# Refining a minibinder against a soybean protein

The target is the reverse transcriptase zinc-binding domain-containing protein from Glycine subgen. Soja.

Target sequence: MEEDTEHLFFHCSKVIPLWWESLSWVNYVGPFPQNPKQHFLQHIHGVTQGVRRDRWRWWWLALTWSIWQQRNKIIFSDDTFDANKIMDDASFLLWTWLRNLEKDFNISYSHWSSNLRSGFVY

Starting binder: RRRSRRSRRRFRRFSRRNARPFLIFILRVVGDDDEEDFDDDEDDDLSGDSANPVPFVGKNALLRLARALEFSGFIDIEIVVEVVEDYLRR

Computed backbone of the complex, before any changes:
């Protein structure tokens, strides 16, 4: 199989733990999703529909973007893989987007980052 | 005053170069019409009422991402137009 962006985002041993932590927030049960499209579109039982499902899709986009940025820094700026930075960057980015997108979103970043799981499900 | 113009030009070229492959990947994952029945939303096109919100799938998911990245200062909207046009031409 050709190395490509799918491997970077979903099959790299350094990235998979980030996805497992993310999936734990939405109470995912099952094998690691192999199909990126199904991963993005996933209807996850136990997830509140509507706004909370949209938040998972925004999270998926924020995390993939943050992984991409870290990969670029490794290649072009001699940086190293930093899982905590990726997760922190994605969390802040998602918070920034939700503040702009959701009319009723008024949570401080401090509160958001300390309760990130609760932003997706209960 | 004039020195920032050259720096912005190089930054835009670097940003465009790094963002384009990412956007192409996202378009493949979320924008493929074969996997999404996007054209089933014809009823919401007929009225001014917002009975059905814009779906977070297909090309609309790419558009939403592009607006979010532009809002965050990572890309210019012209990159999105180029990616979508290239995708549709294939």
């Amino acid at each position: 199989m050709e190395e490509d962006t799918e491997h970077l985002f979903f099959h790299c041993s350094k990235v998979i733990p980030l996805w497992w932590e993310s999936l734990s927030w939405v109470n995912y049960v099952g094998p690691f999703p192999q199909n990126p499209k199904q991963h993005f579109l996933q209807h996850i039982h136990g997830v509140t529909q509507g706004v909370r499902r949209d938040r998972w899709r925004w999270w998926w986009l924020a995390l993939t973007w943050s992984i991409w940025q870290q990969r670029n820094k490794i290649i072009f700026s001699d940086d190293t893989f930093d899982a905590n930075k990726i997760m922190d960057d994605a969390s802040f980015l998602l918070w920034t987007w939700l503040r702009n997108l959701e009319k009723d979103f008024n949570i401080s970043y401090s509160h958001w980052s300390s309760n990130l799981r609760s932003g997706f499900v209960y | 005053r004039r020195r920032s113009r050259r720096s912005r030009r190089r930054f835009r070229r670097f940003s465009r170069r790094n963002a384009r492959p990412f956007l192409i990947f996202i378009l493949r994952v979320v924008g493929d019409d074969d996997e999404e029945d996007f054209d089933d939303d014809e009823d919401d096109d007929l009225s001014g009422d917002s009975a059905n919100p814009v779906p977070f799938v297909g090309k609309n998911a790419l558009l939403r991402l592009a607006r979010a990245l532009e809002f965050s200062g990572f890309i210019d909207i012209e990159i999105v137009v180029e990616v979508v046009e290239d995708y549709l031409r294939r």

Every structure, gain, loss and tie described here is computed rather than measured.

## 1. P21R/E42P

The predicted verdict on P21R/E42P is beneficial, making it the current lead. Binder Arg21 rests against target Trp68, as proline did, while loop position 42 makes no lasting contact. The binder's first helix also gains contacts with target Asn72, Ile75 and Phe76. Removing a proline may regularize that helix, though neither change is tested alone.

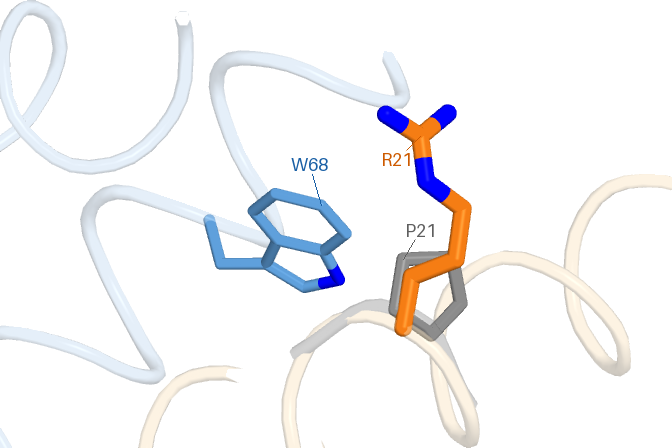
P21R beside target Trp68, with the old side chain gray, the new one orange and target residues blue. Each close-up shows one of several predicted models, with close polar atoms joined by dashes; the text follows the consensus of the predictions, so the two can differ.

## 2. F22Y/V54I

With F22Y/V54I, predicted binding comes out stronger than for the current lead, and both changes stay. Binder Tyr22 keeps the ring's contacts with target Phe9, Thr64, Trp65 and Trp68, adding hydrogen bonds to Thr64 and the backbone of Leu61 and Trp65. Binder position 54 has no stable contact, so the new hydroxyl is the likelier cause.

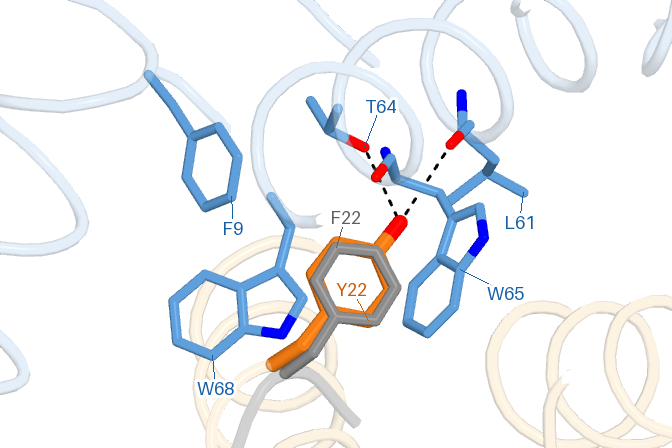
F22Y among target Phe9, Leu61, Thr64, Trp65 and Trp68.

## 3. D33E/F74Q

D33E/F74Q yields a binder expected to grip more firmly than the current lead, which it replaces. Binder Gln74 lies against target Trp65 and Leu93 as phenylalanine did, but also hydrogen-bonds to Trp65, suggesting that an amide suits this spot. Binder Glu33 only grazes target Lys37.

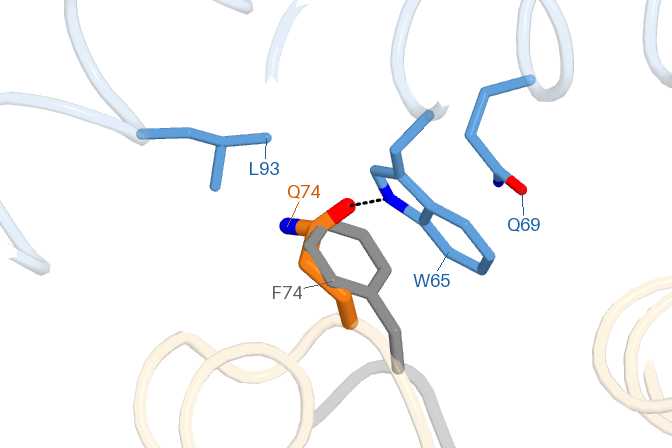
F74Q near target Trp65, Gln69 and Leu93.

## 4. A19S/D43F

The A19S/D43F variant's computed affinity declines relative to the current lead, so it is dropped. Binder Ala19 sat against target Trp65, whereas the more polar serine only brushes Trp65 and Trp68. Binder Phe43 gains contact with target Arg53, perhaps too little to offset that looser fit.

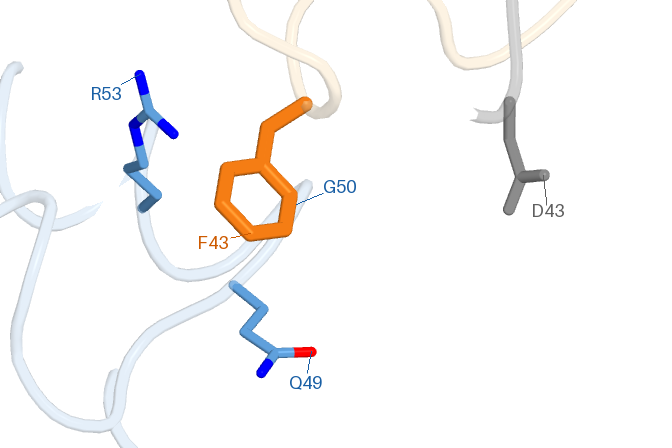
D43F near target Gln49, Gly50 and Arg53, with the old binder overlaid on the new pose.

## 5. V29I/E36K/L65I

Against this target, V29I/E36K/L65I has essentially no predicted effect and is not kept. Binder Ile29 meets the same target residues as valine: Pro36, Phe40 and Trp60. Binder Ile65 keeps target Leu61 and trades Trp97 for Trp58, while binder position 36 loses a marginal contact. These look like roughly even exchanges.

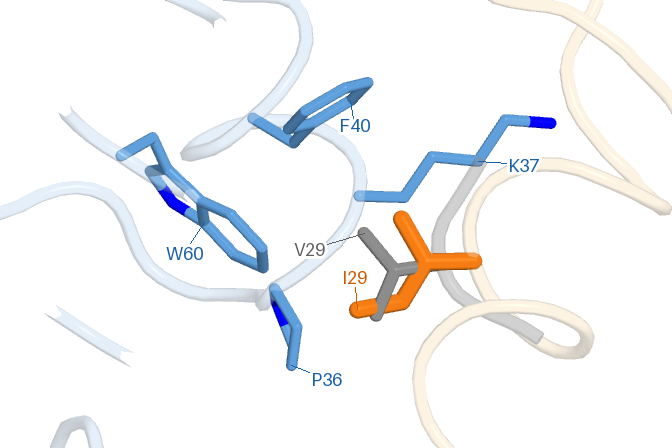
V29I among target Pro36, Lys37, Phe40 and Trp60.

## 6. F14Y/A68V

The predicted verdict on F14Y/A68V is detrimental, and the current lead stands. Binder Tyr14 still covers target Asn72, Ile75 and Phe76, and binder Val68 adds target Leu101 to alanine's contacts with Trp58 and Trp97. The contacts do not explain the decline.

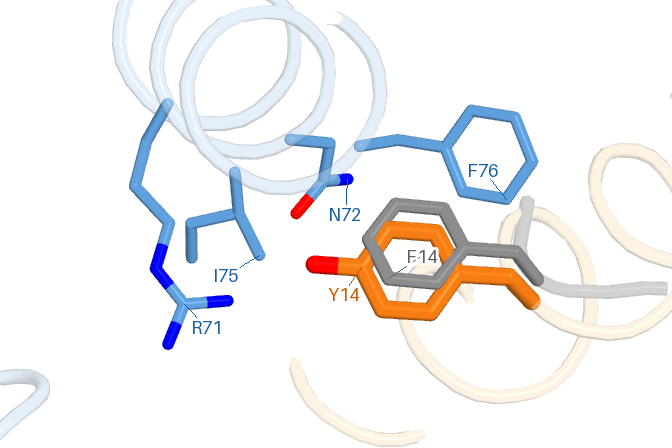
F14Y beside target Arg71, Asn72, Ile75 and Phe76.

## 7. A61Y/A68L

With A61Y/A68L, modelled binding comes out about equal to the current lead, which stays. Binder Tyr61 reaches target Phe40, Arg57, Trp58 and Leu61, and binder Leu68 extends to target Asn100 and Leu101. However, binder Phe56 loses target Arg57 and Leu61, so one aromatic ring may simply be replacing another.

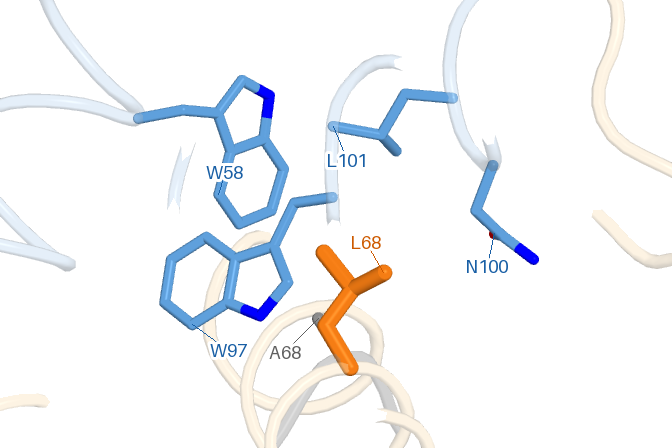
A68L among target Trp58, Trp97, Asn100 and Leu101.

## 8. D43F/A61Y/A68L

D43F/A61Y/A68L yields a binder predicted to hold on more firmly than the current lead, and all three changes carry forward. The pose shifts: binder Tyr61 packs as in trial 7 and hydrogen-bonds to target Asp54, while binder Leu68 contacts target Trp58, Trp97 and Leu101. Only D43F separates this variant from trial 7, yet Phe43 has no lasting target contact, so its contribution is probably indirect.

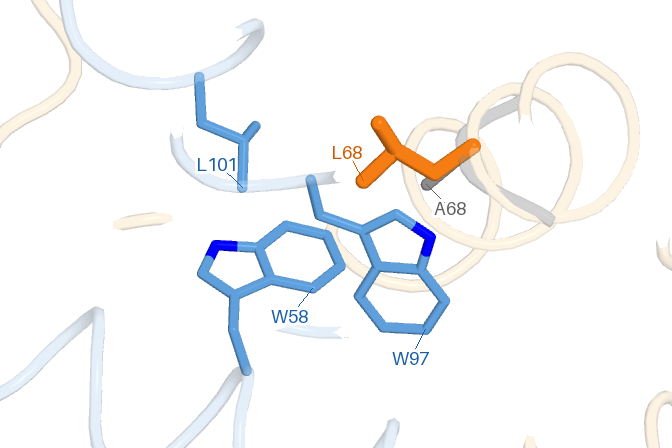
A68L against target Trp58, Trp97 and Leu101.

## 9. V29I/L68F

The V29I/L68F variant's computed affinity falls far below the current lead's, and it is discarded. Both positions keep their partners, with binder Ile29 adding target Phe40 and binder Phe68 adding target Asn100. Since V29I was part of a neutral variant earlier, the likelier problem is a rigid ring crowding the target's tryptophans.

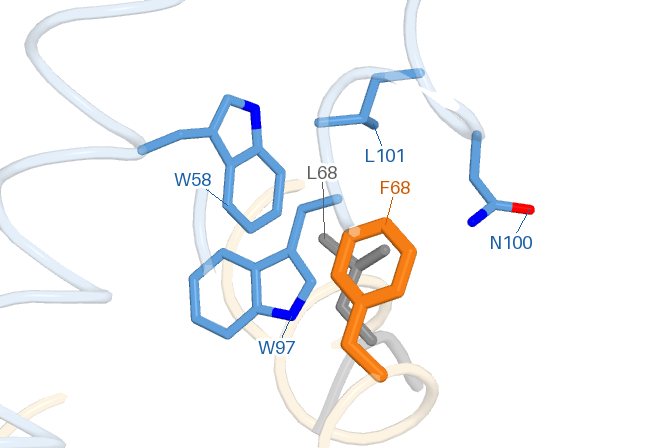
L68F among target Trp58, Trp97, Asn100 and Leu101.

## 10. F71K/D86L

Against this target, F71K/D86L is predicted to be about neutral, leaving the current lead in place. Binder Lys71 hydrogen-bonds to target Asn100 where phenylalanine leaned on it, apparently a fair swap. Binder position 86, in the third helix, makes no stable contact either way.

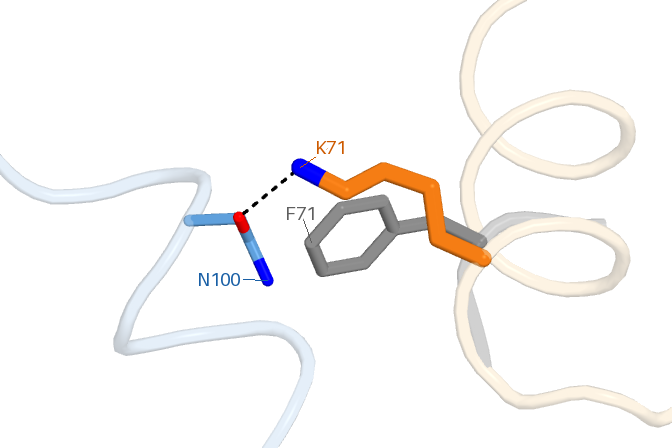
F71K beside target Asn100.

## 11. S7Y/F14L

S7Y/F14L is predicted to be detrimental and is set aside. Binder Phe14 spanned target Asn72, Ile75 and Phe76, but the smaller leucine reaches only Phe76. Binder position 7 also loses its faint touch on target Phe76. Reduced coverage of this patch plausibly explains the loss.

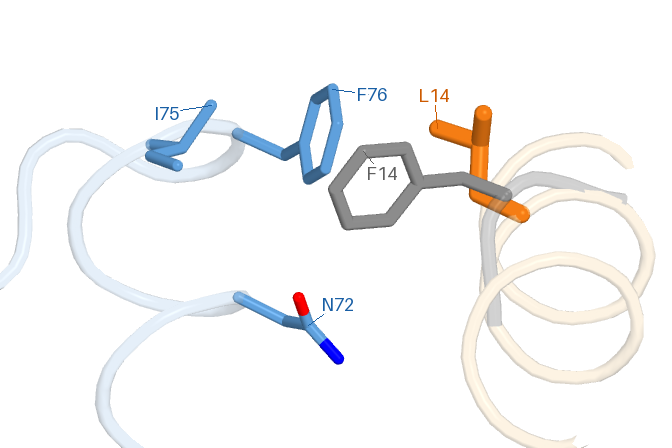
F14L near target Asn72, Ile75 and Phe76.

## 12. A19Q/R21L/L68H

With A19Q/R21L/L68H, predicted binding comes out far weaker than for the current lead, so none is kept. In a shifted pose, binder Gln19 loses target Trp65, binder Leu21 keeps target Trp68 but loses Met1, and binder His68 retains only target Trp97. Polar groups at two nonpolar contacts are a plausible cause, though the changes cannot be separated.

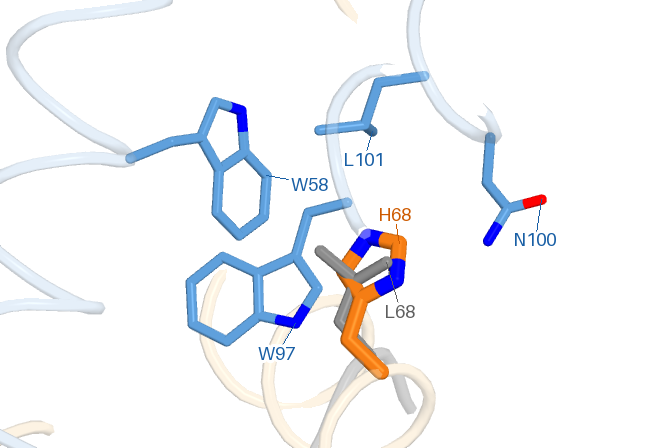
L68H among target Trp58, Trp97, Asn100 and Leu101.

## 13. E36S/F71K

E36S/F71K yields a binder expected to grip about as firmly as the current lead, which is retained. Binder Glu36 formed salt bridges with target Arg53 and Arg57, whereas serine offers just a hydrogen bond to Arg53. Binder Lys71 again bonds to target Asn100. Those salt bridges seem dispensable, perhaps because water competes for the charges.

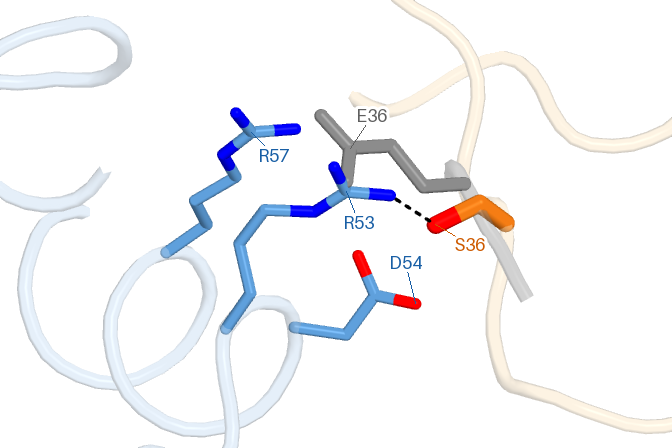
E36S near target Arg53, Asp54 and Arg57.

## 14. F14Y/S47P

The F14Y/S47P variant's modelled affinity declines relative to the current lead, and it is dropped. Binder Tyr14 keeps target Asn72 and Phe76 but loses Ile75, while binder loop position 47 has no lasting contact. Both variants carrying F14Y have fared worse, which casts suspicion on the hydroxyl without isolating it.

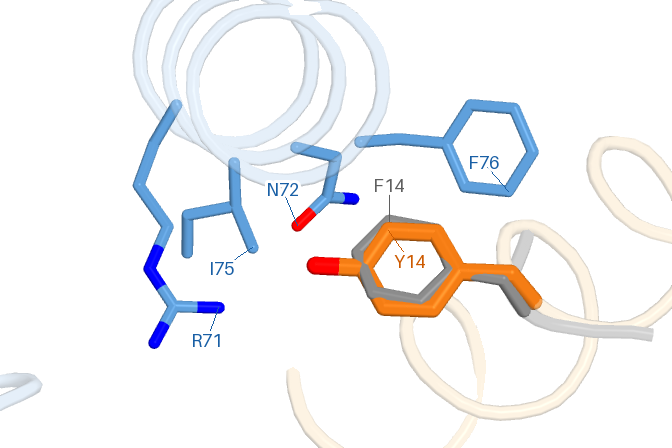
F14Y near target Arg71, Asn72, Ile75 and Phe76.

## 15. D32E/Q74S

Against this target, D32E/Q74S is predicted to be strongly unfavorable and is discarded. Binder Glu32 preserves the salt bridge to target Lys37, although neighboring binder Glu33 loses its own. Binder Ser74 still touches target Trp65 but gives up the hydrogen bond and the Leu93 contact, probably because it is too short.

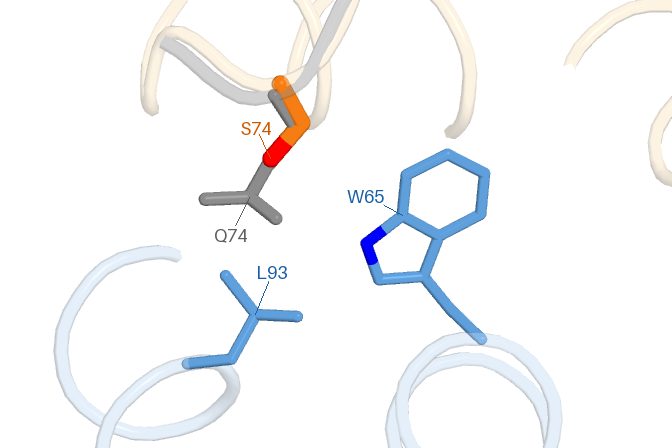
Q74S beside target Trp65 and Leu93.

## 16. R10Y/Q74A

The predicted verdict on R10Y/Q74A is severely detrimental, so the current lead stands. Binder Ala74, like serine, loses target Leu93 and the hydrogen bond to Trp65, again suggesting that glutamine matters. Binder Tyr10 also loses target Phe76, and binder Phe11 and Phe14 shed contacts, so both changes may contribute.

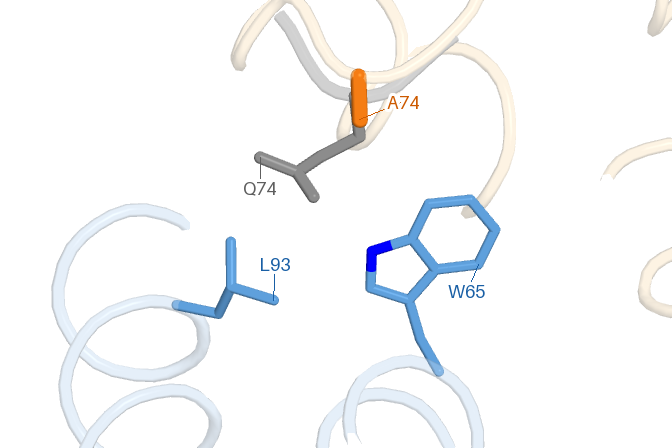
Q74A beside target Trp65 and Leu93.

## What this target wants

The best design comes from trial 8 and carries P21R/F22Y/D33E/E42P/D43F/V54I/A61Y/A68L/F74Q. It is predicted to bind far better than the start, with a confidently modelled interface.

Final binder: RRRSRRSRRRFRRFSRRNARRYLIFILRVVGDEDEEDFDDDPFDDLSGDSANPIPFVGKNYLLRLARLLEFSGQIDIEIVVEVVEDYLRR

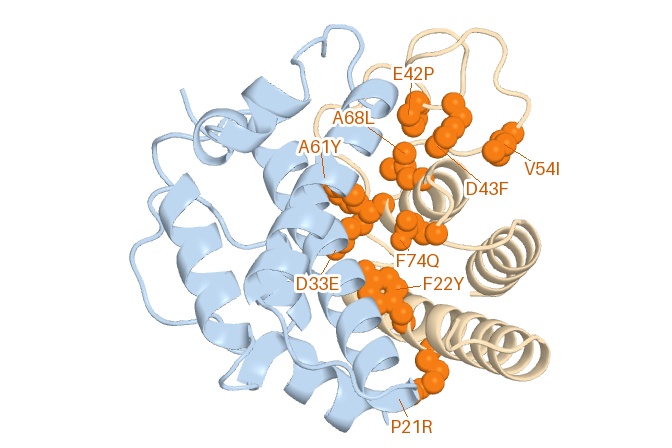
The final complex, with the target pale blue, the binder pale orange and side chains that differ from the start as orange spheres.

The predictions favor two binder helices covering the target's tryptophan-rich surface, with side chains that combine packing and hydrogen bonding. On the first helix, that means Tyr22 against target Thr64, Trp65 and Trp68, Phe14 over target Ile75 and Phe76, a small Ala19, and arginine rather than proline at 21. On the second helix and following loop, it means Tyr61 and Leu68 around target Trp58, favored when binder Phe43 accompanies them, and Gln74 reaching target Trp65 and Leu93.

Binder positions 36 and 71 appear tolerant. The predictions disfavor variants with a shortened side chain at 74, polar residues at 19, tyrosine or leucine at 14, or phenylalanine or histidine at 68, although each was tested alongside other changes.